A phenylalanine, set in a loop of mostly small and polar residues, was the only aromatic residue in this site on bacterial purine-nucleoside phosphorylase. Neighboring loops and strands completed the surface offered to an 88-residue helical minibinder.

Target sequence: MHKILVSSCLLGCKVRYDGDSNLVTDEVFKSWRDEGRLVSVCPETAGGLPIPRSACEIVGGDGRTVLVYKAKVLSKIGEDFSAEYIKGAEAVLELVKKHSIKIAVLKKNSPSCGNQQIYDGTFSNNKMDGYGVTASLLMQNDVKVFNEDQLLQASQFLEELKRR

Starting binder: NRLRALIRKGKIGIKILREVMKNPKASLEKFRSAIQSLYYAMSDIFQFVKENKDELSEEELKEAYELLDEIAKLLEKAREEEKERKSQ

Predicted starting complex, target first:
Amino acid sequence: MHKILVSSCLLGCKVRYDGDSNLVTDEVFKSWRDEGRLVSVCPETAGGLPIPRSACEIVGGDGRTVLVYKAKVLSKIGEDFSAEYIKGAEAVLELVKKHSIKIAVLKKNSPSCGNQQIYDGTFSNNKMDGYGVTASLLMQNDVKVFNEDQLLQASQFLEELKRR
Amino acid sequence: NRLRALIRKGKIGIKILREVMKNPKASLEKFRSAIQSLYYAMSDIFQFVKENKDELSEEELKEAYELLDEIAKLLEKAREEEKERKSQ
């Protein structure tokens, strides 16, 4: 049975309905939960980030550049959490390997989990194209990463995996 | 003198960002680049002070914290200015 990695925060979003597309999204999650496919994780907690934790952005690139030590994950006051974000990504990759996971649904725009856009490191609510640290590492390790706006595409990919 | 080099880098970053803010035609890319560079300088000072606090004099700590405060205030102003220009 194909397992699906999900960001822990997305398990709470299913109770919010703002339109018809959200309702379809919730039914996909419900189906996966009922089938016992979900493996949930919070990469930030897995990396040892403090509680409560500062909001962070990647400064100087995206998750790909953080993984090679050419960008940093900083808080608004300059705290450097790059090591914790990398450690969290590595912990998530261990789960992926343990469960032979090929598909992940991660929180959009997150410095850990973003799969299309991330915040641009100015703390100004500006987004740019790029990937979070965890999303980058998973993509480099043969995991297809979707976000909560792409649940139908994720479901289609799951059906493709079942036919292999 | 490692702290002195970091403080100099921070002051240069402040000067650069202020110059960008004075230019009404500066691109959003120039804003982003200047803001990001100053965050790096702030982070370097913050981490150095955190790692070496017990070895720094009170005078050195005061100078570092005053610069960090100046940087934080300038970054707040720059974020507001960038948002105003983005809405144009």
């Amino acid at each position: 049975m194909h397992k699906i990695l999900v960001s822990s925060c997305l398990l709470g979003c299913k109770v919010r309905y703002d339109g018809d597309s959200n309702l379809v999204t919730d039914e996909v999650f419900k189906s996966w939960r009922d089938e016992g496919r979900l493996v949930s994780v919070c990469p930030e907690t897995a990396g040892g980030l403090p509680i409560p934790r500062s909001a962070c952005e990647i400064v100087g690139g995206d998750g790909r550049t953080v993984l090679v030590y050419k960008a940093k994950v900083l808080s608004k006051i300059g705290e450097d959490f790059s090591a914790e974000y990398i450690k969290g990504a590595e912990a998530v990759l261990e789960l992926v390997k343990k469960h032979s996971i090929k598909i992940a649904v991660l929180k959009k725009n997150s410095p850990s989990c973003g799969n299309q856009q991330i915040y641009d490191g100015t703390f100004s609510n500006n987004k740019m194209d790029g990937y979070g640290v965890t999303a980058s590492l998973l993509m480099q390790n043969d995991v297809k990463v979707f976000n909560e706006d792409q649940l139908l595409q994720a479901s289609q990919f799951l059906e493709e995996l079942k036919r292999r | 003198n490692r702290l002195r080099a970091l403080i100099r880098k921070g002051k240069i970053g402040i000067k650069i960002l202020r110059e960008v803010m004075k230019n009404p035609k500066a691109s959003l890319e120039k804003f982003r680049s200047a803001i990001q560079s100053l965050y790096y300088a702030m982070s370097d000072i913050f981490q150095f002070v955190k790692e070496n606090k017990d070895e720094l004099s009170e005078e050195e700590l005061k100078e570092a914290y005053e610069l960090l405060d100046e940087i934080a205030k300038l970054l707040e102003k720059a974020r507001e200015e960038e948002k105003e220009r983005k809405s144009q």

All structures and outcomes here were computed, and none was measured in an experiment.

In the starting model, binder helix 2 ran across the target from D120 and T122 to K72 and the K76–D80 loop. Helix 3 met that phenylalanine, F123, along with S124 and N126. Each candidate carried binder mutations made on the best design so far, called the reference.

One would expect the Y39F candidate to bind more weakly than the reference. Binder Y39, on helix 2, had rested against target K76, T122 and F123, whereas the mutant could not be placed reliably. Since the ring remained, the hydroxyl probably mattered.

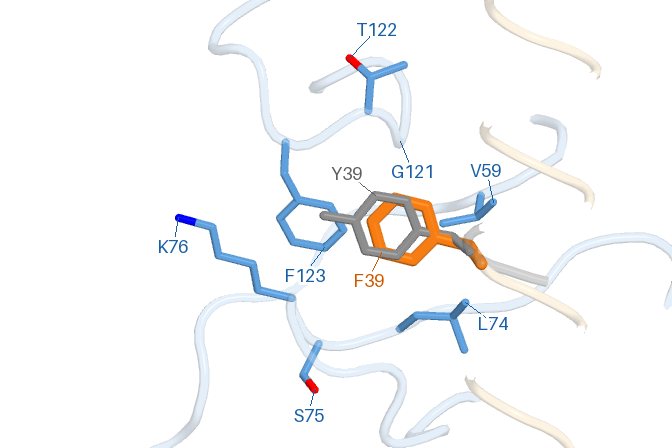
Y39F near target K76, T122 and F123, with the old side chain gray, the new one orange and the target blue. Here and below, any dashes link polar atoms that lie close in one sampled model; the discussion ignores those that don't recur across predictions.

The Q47W mutant was predicted to bind far less avidly. Binder Q47 had touched target D80, and with tryptophan no dependable complex emerged. A bulky indole may have been a poor fit for this acidic loop.

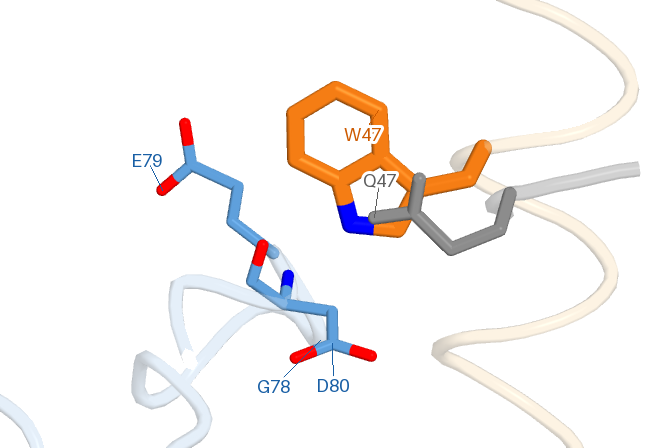
Q47W beside target G78, E79 and D80.

For I35M+Y39A+S43K, the prediction was strongly unfavorable. Binder I35 had contacted target T122, Y39 had lain between two target loops, and S43 had touched target L74 and hydrogen-bonded to the G78 backbone. The new binding mode was uncertain, and no single mutation could be blamed.

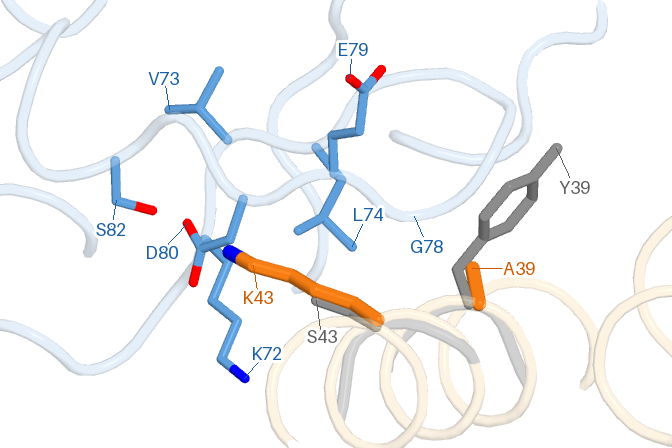
Y39A and S43K, overlaid on the earlier pose, near target K72, L74 and G78.

The set S43M+F46M+R79H fell far short of the reference in predicted binding. Besides the serine, it replaced binder F46, which had met target E79, and R79, which had contacted target F123 and S124. With no trustworthy pose, crowding by methionine at the serine's position was only one possible cause.

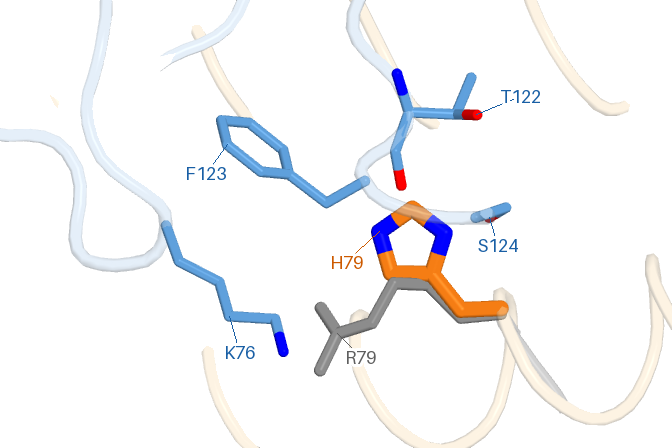
R79H, overlaid on the earlier pose, near target K76, F123 and S124.

Y40I brought a large predicted improvement and became the reference. Binder Y40, on helix 2, had leaned on target strand residues V59 and K72 and hydrogen-bonded to their backbones. Isoleucine gave up those bonds but kept the V59 contact, while binder Q47 gained a hydrogen bond to the target D80 backbone. A more compact hydrophobic side chain may have let the helix settle better.

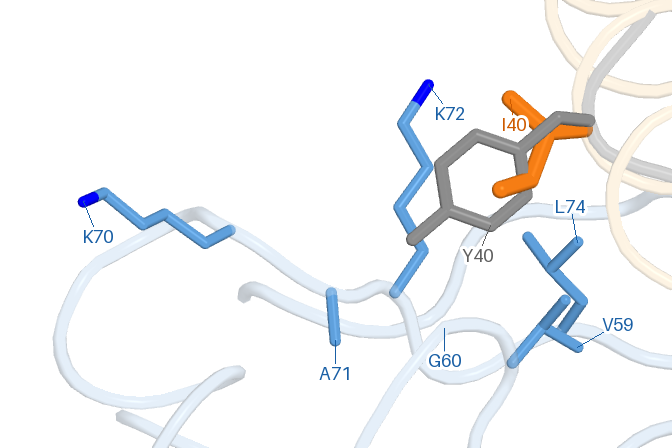
Y40I beside target V59, K72 and L74.

One would expect S43V+Q47K+R79D to bind far more weakly than this new reference. Binder S43 and Q47 had hydrogen-bonded to the target backbone at G78 and D80, and R79 had lain against target F123 and S124. Aspartate might have suited nearby target K76, but the candidate had no reliable pose in which to judge that.

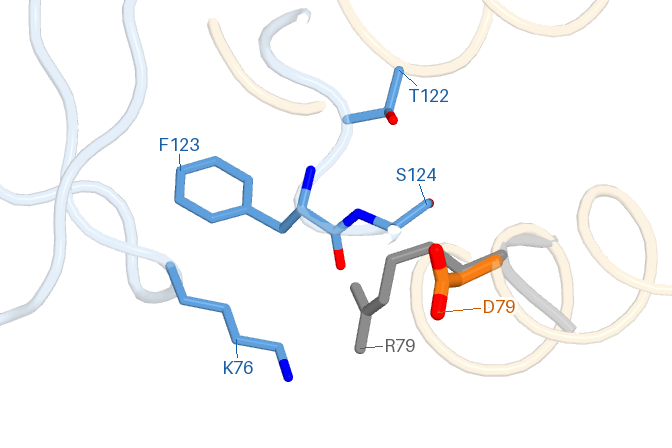
R79D, overlaid on the earlier pose, near target K76, F123 and S124.

The F46K+R79A+E82Y mutant was predicted to bind far more avidly and became the reference, with Y40I retained. Binder position 46 exchanged its contact with target E79 for packing and a backbone hydrogen bond at I77. On helix 3, A79 still touched target S124, and Y82 lay against T122 where glutamate had hydrogen-bonded to S124.

Two like-charge pairs disappeared, binder R79 near target K76 and binder E82 near target D120. That relief plausibly helped offset losses elsewhere, including binder R32's salt bridge to D120, which gave way to a backbone hydrogen bond. None of the three mutations was tested alone, so the credit belonged to the set.

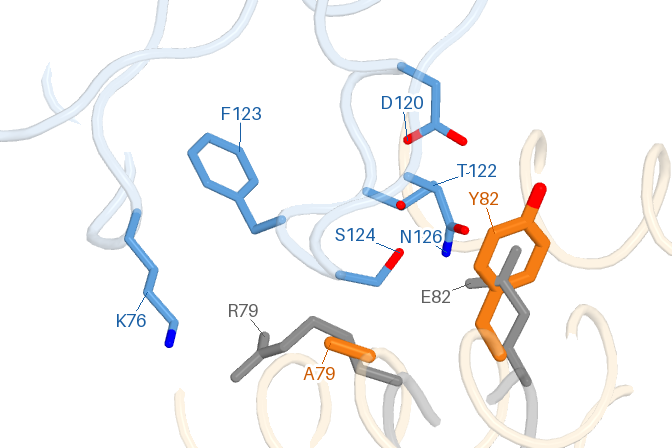
R79A and E82Y near target K76, D120, T122 and S124.

I40A was computed to be unfavorable. In the reference, binder I40 had covered target V59 and K72, while alanine only grazed K72 and L74. Together with the tyrosine comparison, this suggested that the strands preferred a medium-sized hydrophobic partner.

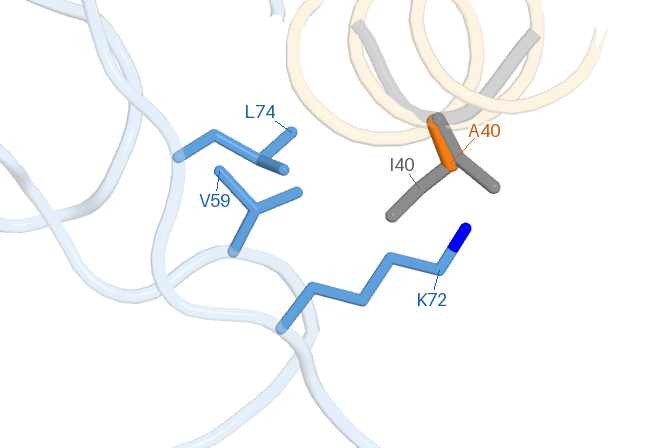
I40A beside target V59, K72 and L74.

The set M42D+S43D+D44Y underperformed the reference by a wide predicted margin. Binder M42 had rested on target I77, S43 had bonded to the G78 backbone, and D44 had formed a salt bridge with target K72. No convincing complex remained. Placing acids beside hydrophobic residues and removing the salt bridge could both have contributed.

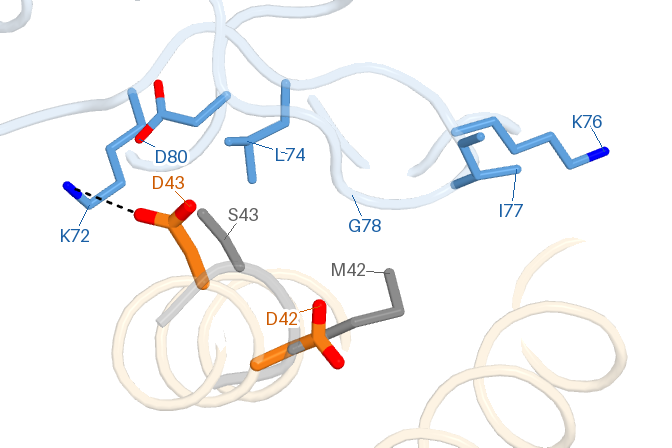
M42D and S43D near target L74, I77, G78 and D80.

R32K made essentially no difference to predicted binding and was not kept. Lysine lost arginine's hydrogen bond to the target D120 backbone but touched D120 and T122, and binder S43 gained a hydrogen bond to target K72. Either long, basic side chain appeared adequate here on helix 2.

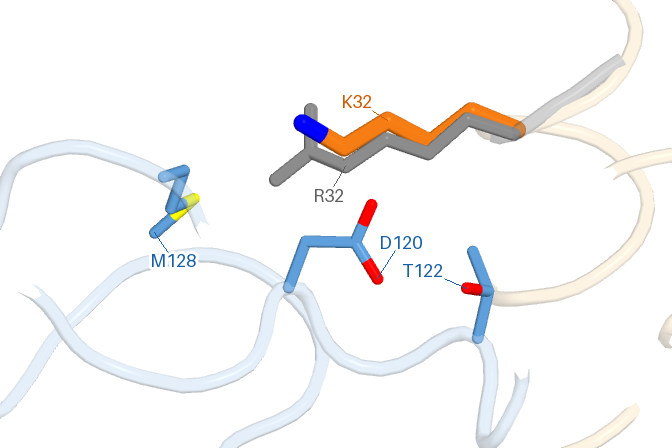
R32K near target D120, T122 and M128.

One would expect I35F+S43A+K83Q to bind much more weakly. Binder F35 still met target T122, and Q83, on helix 3, traded contact with target S124 for a hydrogen bond to N126. A43 stayed against target L74 but lost the bond to the G78 backbone. That loss was a plausible cause, though inseparable from the other changes.

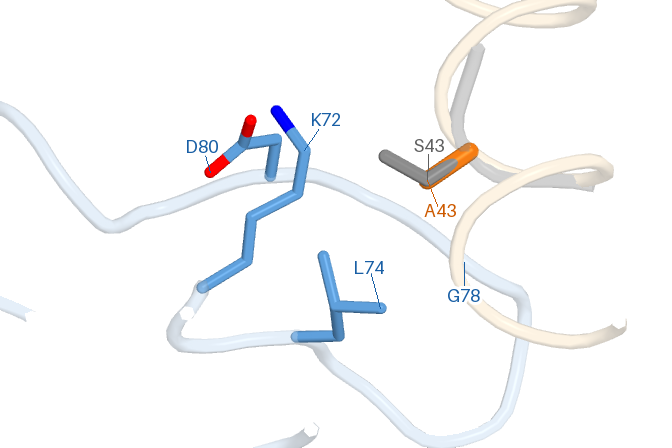
S43A beside target L74 and G78.

The Y39E mutant was predicted to bind far less avidly. In this reference, binder Y39 had nestled among target L74, K76 and F123 and hydrogen-bonded to the K76 backbone. Glutamate left the pose unresolved. A carboxylate presumably could not replace the ring's packing, even near a lysine.

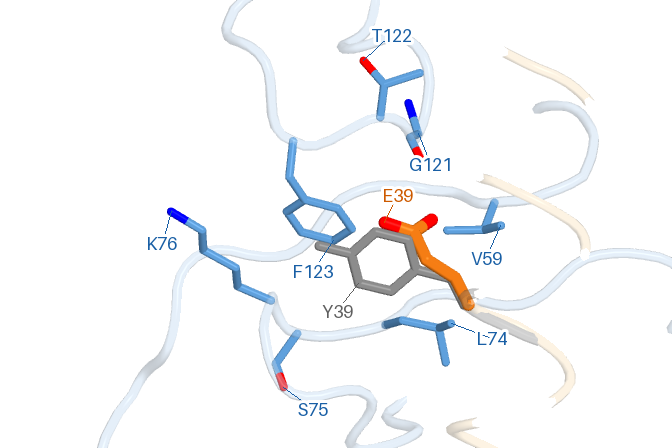
Y39E, overlaid on the earlier pose, near target L74, K76 and F123.

S43E came out strongly unfavorable in the prediction. Glutamate made a salt bridge with target K72, but lost serine's bond to the G78 backbone and brought negative charge close to target D80. The new ion pair apparently could not repay those costs.

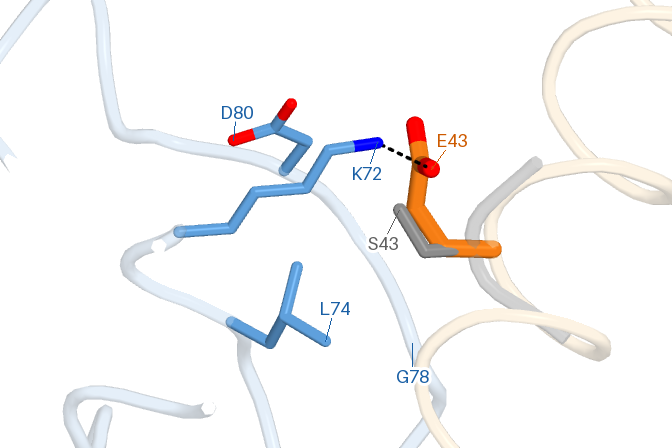
S43E among target K72, L74, G78 and D80.

K83R roughly matched the reference in predicted binding, so lysine stayed. Both side chains rested on target S124, as suited a conservative exchange. Elsewhere, binder Y82 gained contact with target N126, and binder R32 lost its bond to the D120 backbone.

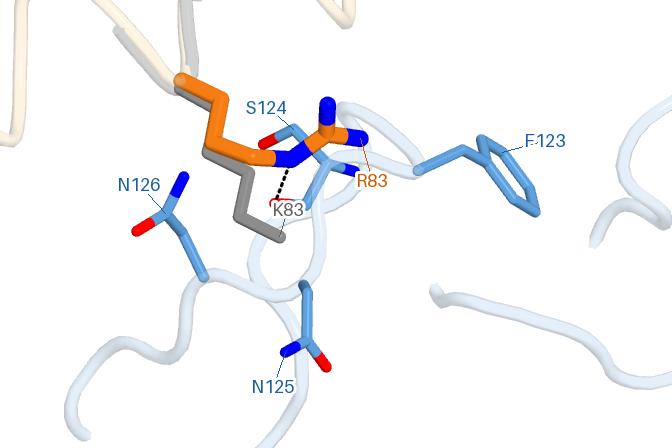
K83R near target S124 and N126.

Y39W+I40E+K83S was a predicted step back from the reference. Binder W39 spread onto target V59 and G78 but lacked tyrosine's bond to the K76 backbone. E40 left target V59 and scarcely reached K72, while S83 hydrogen-bonded to target N126. Either helix 2 mutation could have explained the decline.

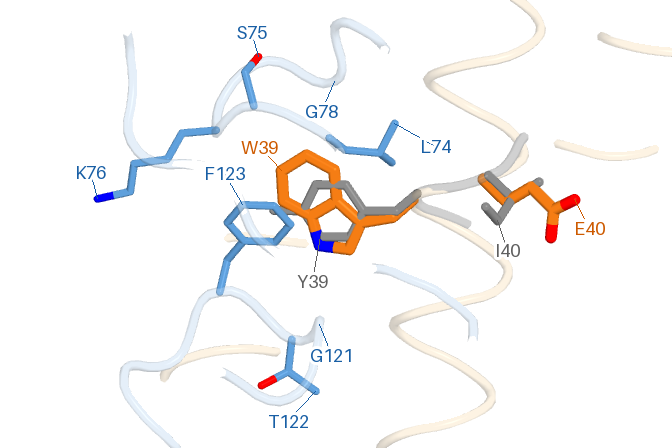
Y39W and I40E with target L74, K76, G78 and F123.

One would expect K83S alone to bind about as tightly as the reference, which was retained. Serine only brushed target S124 and N126, and binder K86 gained a hydrogen bond to the target K127 backbone. Lysine's contact with S124 thus seemed dispensable, which pointed to positions 39 and 40 in the previous candidate.

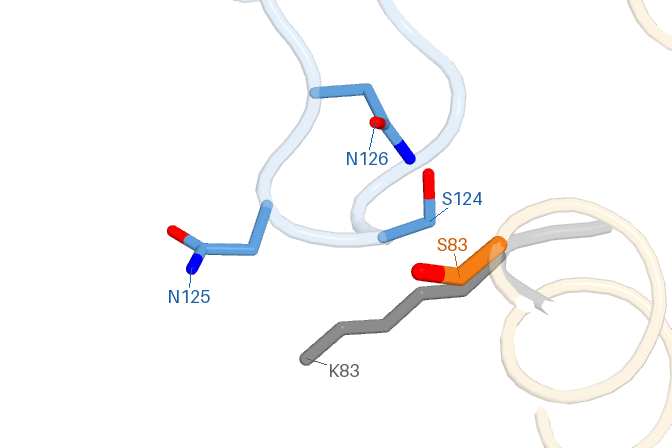
K83S near target S124, N125 and N126.

The S43D mutant was predicted to bind far less avidly. Like glutamate, aspartate paired with target K72, approached the like charge of D80 and lost the G78 backbone bond. Binder M42 and A79 also lost their contacts with target I77 and S124. Shortening the acid evidently did not cure the mismatch.

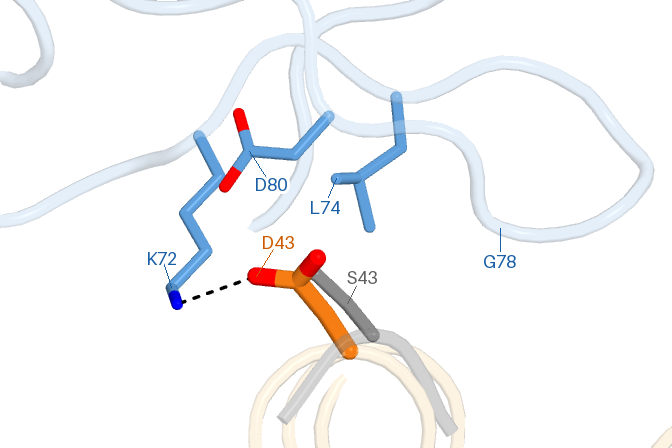
S43D among target K72, L74, G78 and D80.

The best design of the series was Y40I+F46K+R79A+E82Y, which ranked far above the start in predicted binding and had a confidently modelled interface.

Final binder: NRLRALIRKGKIGIKILREVMKNPKASLEKFRSAIQSLYIAMSDIKQFVKENKDELSEEELKEAYELLDEIAKLLEKAAEEYKERKSQ

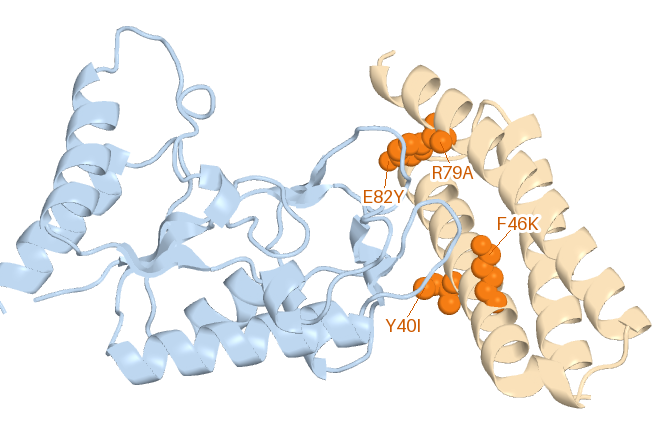
The final complex, with the target pale blue, the binder pale orange and the Y40I, F46K, R79A and E82Y side chains as orange spheres.

The predictions favored an interface carried by binder helix 2, with the clearest evidence at three positions. Position 39 called for tyrosine, packing among target L74, K76 and F123 and bonding to the backbone. Position 40 did best with a medium-sized hydrophobic residue, isoleucine, against target V59 and K72. Position 43 favored serine, small and able to hydrogen-bond to the target G78 backbone. Binder M42 on target I77 and D44 paired with target K72 supported this core, though neither was tested alone.

As a group, lysine at binder position 46, alanine at 79 and tyrosine at 82 were also favored, an arrangement that removed like charges near target K76 and D120. Binder position 32 accepted arginine or lysine, and 83 accepted lysine, arginine or serine. The predictions argued against acids at 39 or 43, removing the hydroxyl at 39, alanine or tyrosine at 40, and tryptophan at 47.